User: The target is an Hpt domain-containing protein from Comamonadaceae.

Target sequence: MSTPQEQFRQFLESQRADYRHALPARLQQLQALWTAIDAGAAAPPLGELERLAHTLAGTAGTFGLREVGQAARALEALLAQAGEGGGPLTPGQRAEISRAVAALQDSPRD

Starting binder: MELSEDERLRLAMVRFLRRLLRAERRSGKSRKRARRDIRGLREMVKQLPKDYREDLERVVRRA

Here is the predicted structure of the unmutated complex.
């Protein structure tokens, strides 16, 4: 019979495993969204991309993926700044966001 | 209709913790041991990111 603390720890470990298993698909979704925005989509969903980055930034650290969380937070910050401008993304903004997306995609997942 | 992945995780944690506390009440443990176990769970909840902590702290507090 295990203690409640051990049972909760085991639950959290199971959730970490599920999160890591689902992470490649989540990162694919993020990349596809950025690719569409960068290609000049008629209604660029910057808000949706920012929301994805926010969720990753908030959850990755919980599940021991510190580099993913840090990269997601950096991407989120760039997207928030771009949204404050209210206009089209500048070439500099596009370059910064593209680098942040690449950094997130390359982050360690173990 | 469909919850975000973040909301789904938050609900799963809340549901699991409630089930765990319900099982604790049914275990027949002494009041002293039950308090120790709840204190341990509360400490684990404090280590979670702030976004999840509020809901889970509320669950443990009501136990």

Reply: All structures and binding effects here are computed predictions, not measurements.

User: Does Phe16Tyr+Asp51Thr affect how the binder binds?

Reply: Not appreciably, by prediction, so the starting binder remains the working design. In its first helix, Tyr16 keeps the target's Phe8 and Phe11 but loses Gln7, suggesting room for a hydroxyl beside those rings. Position 51 has no steady contact either way.

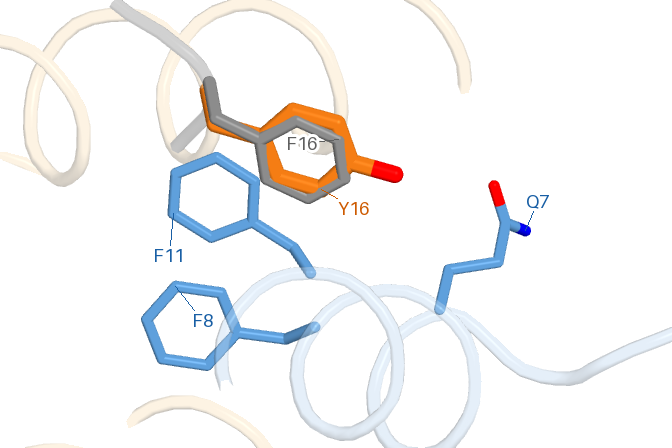
Phe16Tyr beside the target's Gln7, Phe8 and Phe11, with the old side chain gray, the new one orange and target residues blue. The close-ups each come from a single predicted structure, whose polar contacts are dashed; the text goes by what most predictions agree on, which may be fewer bonds.

User: Would binding be better or worse after Tyr52Pro?

Reply: Much worse, as modelled. Tyr52, in the third helix, rests against the target's Thr59, while the variant has no reliable placement. Losing that ring may matter in this setting.

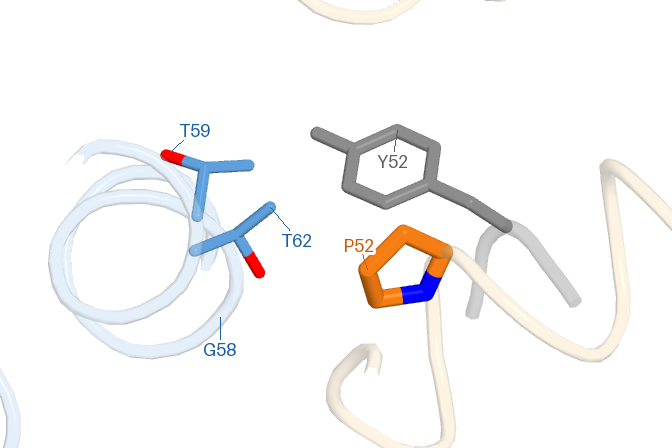
Tyr52Pro near the target's Gly58, Thr59 and Thr62.

User: I need something at least as good as the working design. Does Glu5Lys+Leu20Val clear that bar?

Reply: No, it is predicted to fall short, with no dependable pose. Glu5 forms a salt bridge with the target's Arg26, which lysine would repel. Leu20 meets the target's Pro4, Gln7 and Phe8, which valine may not reach. Either could be responsible.

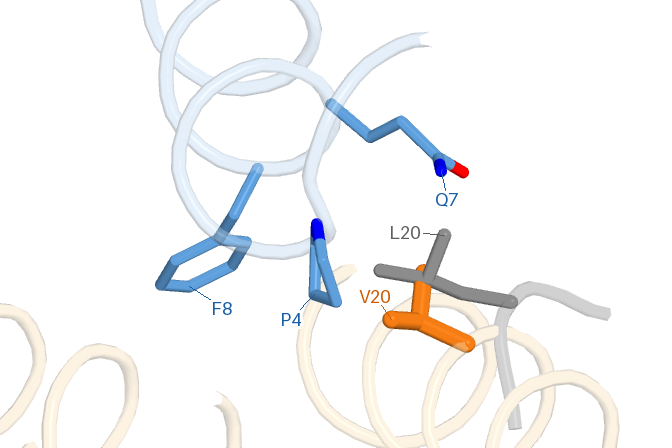
Leu20Val beside the target's Pro4, Gln7 and Phe8.

User: Could Met44Glu boost binding?

Reply: No, predicted binding drops sharply and the pose becomes uncertain. Met44, in the second helix, lies against the target's Gln5, Phe8 and Arg9. Despite that arginine, the site probably favors a greasy chain over a charge.

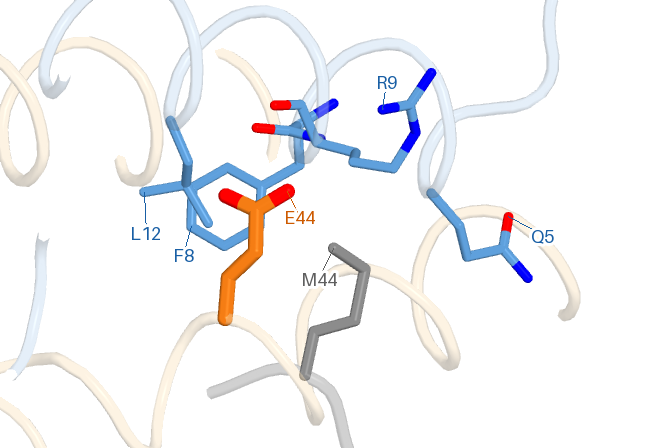
Met44Glu, overlaid on the earlier pose, with the target's Gln5, Phe8, Arg9 and Leu12.

User: Is Leu20Phe+Arg36Asn a gain or a loss?

Reply: A large predicted loss, without a settled pose. Arg36 only grazes the target's Gln5, so I suspect phenylalanine crowds Leu20's spot by the target's Phe8, though the edits aren't separated.

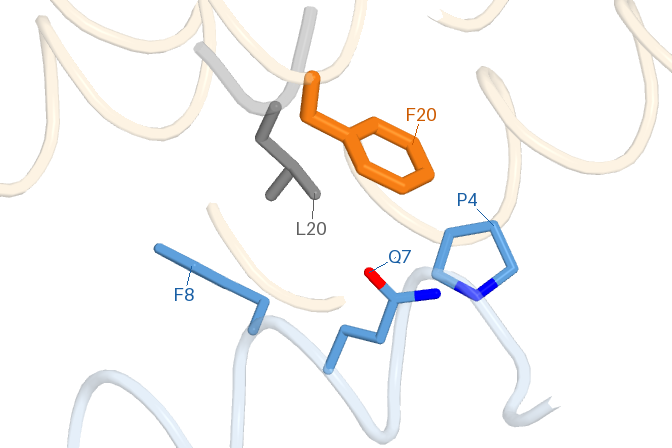
Leu20Phe beside the target's Pro4, Gln7 and Phe8.

User: Does Asp6Glu+Leu20Ala affect binding?

Reply: It seems to: predicted binding weakens. Position 6 moves from the target's Thr55 to Thr59, and little Ala20 loses all of leucine's steady contacts. The binder's Leu17 picks up the target's Phe8, but its Glu5 stops nestling against Arg26. Lost packing may explain the decline.

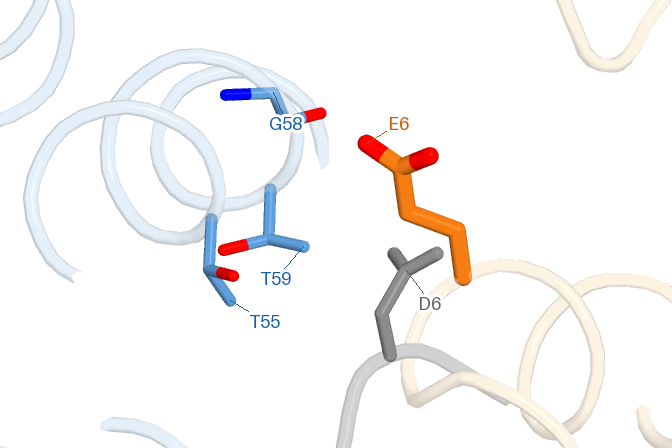
Asp6Glu near the target's Thr55, Gly58 and Thr59.

User: Better or worse after Pro49His?

Reply: Neither; the prediction is similar. This loop residue trades the target's Thr62 for Gly58, apparently an even exchange.

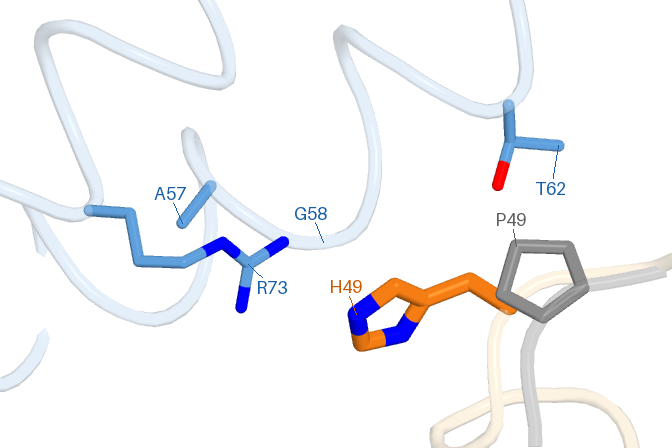
Pro49His near the target's Gly58 and Thr62.

User: Is Arg36Met at least as good as the working design?

Reply: Yes, it is predicted to match it, without replacing it. Both side chains only brush the target's Gln5, so the charge here seems dispensable.

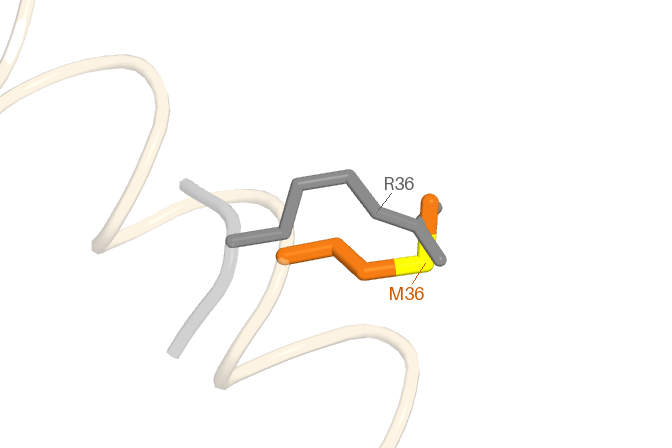
Arg36Met, with no target residue close enough to draw.

User: Could Asp6Met+Asp37Ala strengthen binding?

Reply: No, predicted binding stays level. Met6 extends from the target's Thr55 to Gly58 and Thr59, while Ala37 just skims Pro4, which aspartate rests on. The binder's Glu5 and Glu24 also lose packing, so gains and losses may cancel.

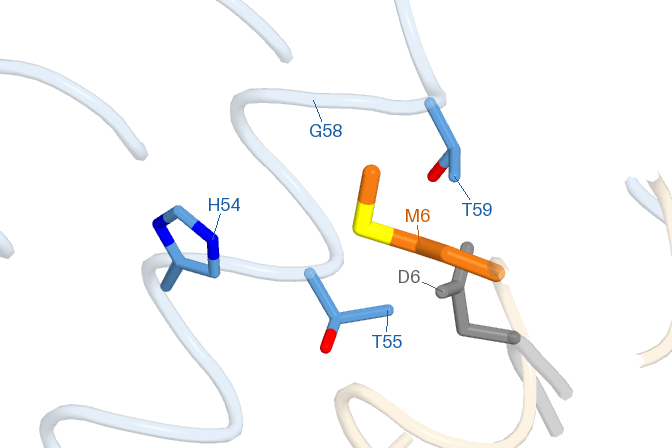
Asp6Met near the target's Thr55, Gly58 and Thr59.

User: Gain or loss for Leu9Ile+Phe16Glu?

Reply: A predicted gain, and this becomes the working design. Ile9 keeps the target's Phe63 but drops Gln15. Glu16 drops the target's Gln7 but keeps Phe8 and Phe11, perhaps through its carbon stem. These contacts don't explain the improvement, and neither edit can take sole credit.

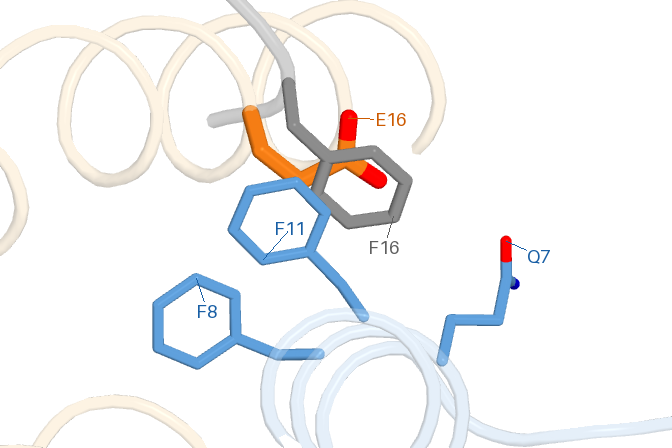
Phe16Glu beside the target's Gln7, Phe8 and Phe11.

User: Does Glu16Ile change binding?

Reply: Yes, predicted binding weakens greatly, and no convincing pose remains. Glu16 lies against the target's Phe8 and Phe11, as phenylalanine and tyrosine do in earlier rounds. Isoleucine is hydrophobic but branches next to the backbone, which may fit this spot poorly.

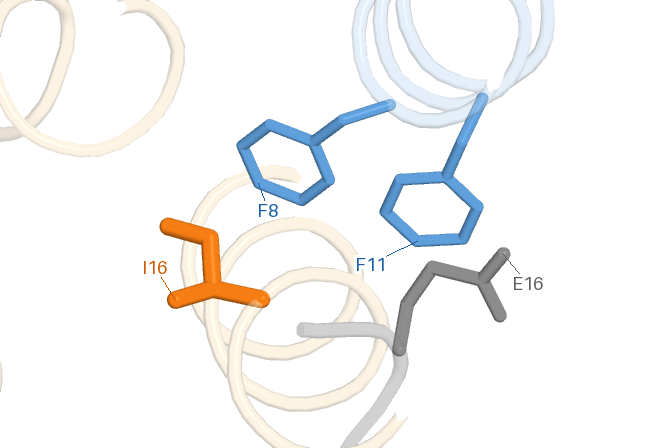
Glu16Ile, overlaid on the earlier pose, with the target's Phe8 and Phe11.

User: Would Tyr52Phe bind better or worse?

Reply: About the same, as computed, so tyrosine stays. Position 52 now touches the target's Thr62 with either ring, suggesting the hydroxyl adds little.

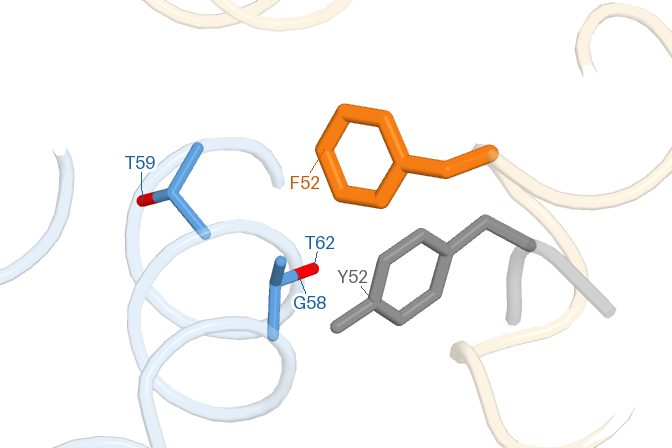
Tyr52Phe near the target's Gly58, Thr59 and Thr62.

User: Does Lys29Ile+Leu41Lys at least match the working design?

Reply: No, it falls far short in the prediction, with no trustworthy pose. Lys29, in a loop, hardly reaches the target's Pro4, whereas Leu41 sits against Pro4 and Phe8. A charge on that nonpolar patch is the likelier cause.

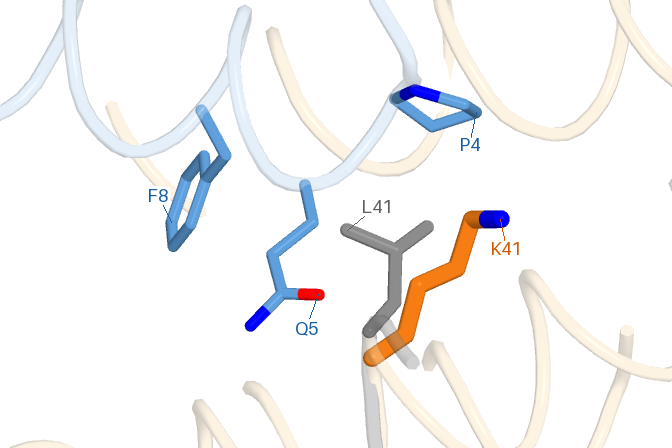
Leu41Lys, overlaid on the earlier pose, with the target's Pro4, Gln5 and Phe8.

User: Could Leu41Val+Tyr52Pro boost binding?

Reply: Yes, predicted binding rises greatly, making this the working design. Val41 keeps the target's Pro4 and exchanges Phe8 for Gln5, while Pro52 retains Thr62. The binder's Glu5 gains the target's Thr55 and its Asp6 gains Gly58 and Thr59, though its Met13 loses Phe11. Smaller side chains may let the binder settle differently. Tyr52Pro alone fares badly in the starting binder, so its effect seems to depend on context.

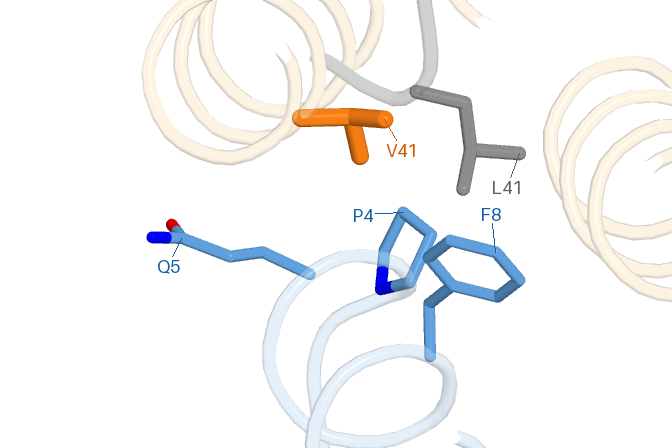
Leu41Val beside the target's Pro4, Gln5 and Phe8.

User: Is Ile9Val+Glu16Gln a gain or a loss?

Reply: A large predicted loss. Ile9 by now touches the target's Thr62 and Phe63, but the shorter valine keeps only Phe63. Uncharged Gln16 still meets the target's Phe8 and Phe11. The pose shifts, and the binder's Asp6, Pro49 and Asp51 lose contacts. Either edit could be the trigger.

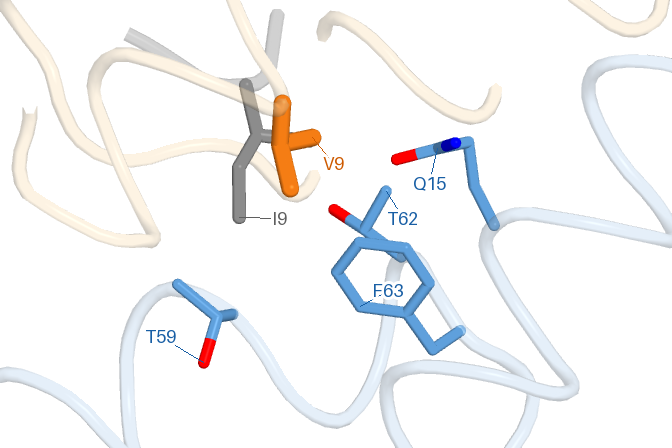
Ile9Val near the target's Thr59, Thr62 and Phe63.

User: Does Asp51Glu affect binding?

Reply: Yes, predicted binding improves, and the edit joins the working design. Asp51, in the third helix, now touches the target's Gly61. Glutamate keeps that contact and adds Thr62, probably because its extra carbon carries the same charge farther.

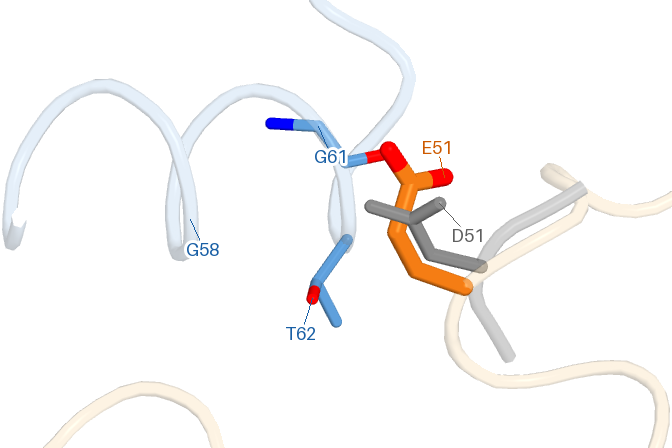
Asp51Glu near the target's Gly58, Gly61 and Thr62.

User: Better or worse after Asp6Asn+Val41Glu?

Reply: Far worse, as modelled, with no clear placement. Asp6 lies against the target's Gly58 and Thr59, and Val41 against Pro4 and Gln5. As with lysine, a charge at 41 is suspect, though neutralizing position 6 may contribute.

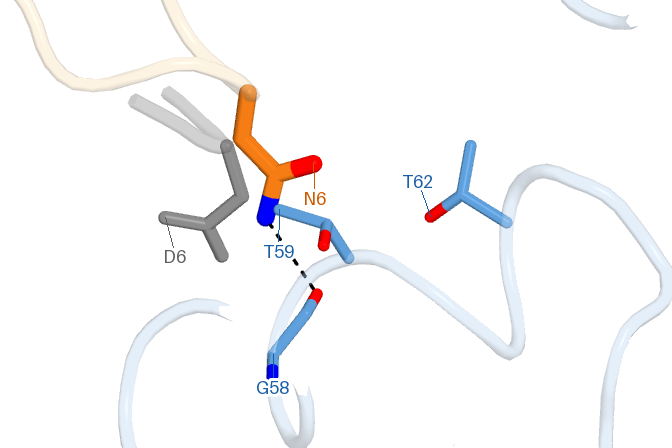
Asp6Asn near the target's Gly58, Thr59 and Thr62.

User: Does Asp37Phe hold up against the working design?

Reply: No, it is predicted to fall short. Phe37 adds the target's Gln5 to Pro4, and the binder's Arg36 gains a backbone hydrogen bond with Gln5. However, the binder's Ile9 loses the target's Thr59, its Met13 swaps Thr62 for Phe11, and its Glu24 leaves Pro4. The bulky ring may tilt the binder.

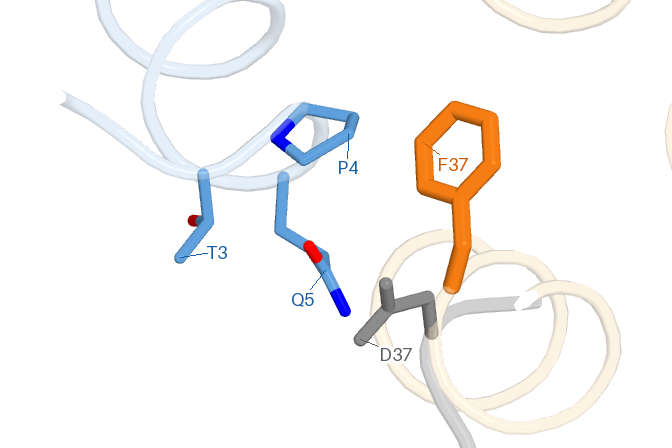
Asp37Phe beside the target's Thr3, Pro4 and Gln5.

User: Which design is best overall, and what does this target want?

Reply: The best carries Leu9Ile+Phe16Glu+Leu41Val+Asp51Glu+Tyr52Pro and is predicted to bind far better than the start.

Its sequence: MELSEDERIRLAMVRELRRLLRAERRSGKSRKRARRDIRGVREMVKQLPKEPREDLERVVRRA

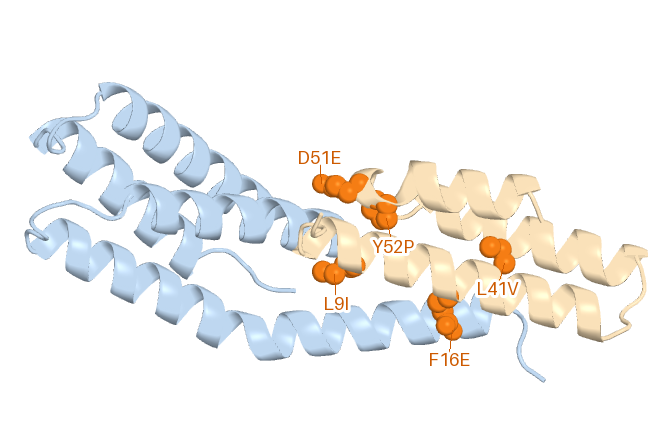
The final complex, target pale blue and binder pale orange, with changed side chains as orange spheres.

The predictions favor mostly nonpolar cover for the target's helix from Pro4 to Leu12. The binder's Leu17, Leu20, Met44 and Leu56 surround the target's Phe8, with Val41 on Pro4 and Glu16 against Phe8 and Phe11.

Along the target's Thr55 to Phe63, they favor hydrophobic Ile9 and Met13, the longer acid Glu51, and compact Pro52 in this context. The binder's acidic Glu5 pairs with the target's Arg26, while binder positions 36 and 49 appear tolerant.

They disfavor glutamate at binder position 44, isoleucine at 16 and phenylalanine at 37. Judging from paired edits only, also avoid charges at 41, resizing Leu20, shortening Ile9 and reversing Glu5's charge.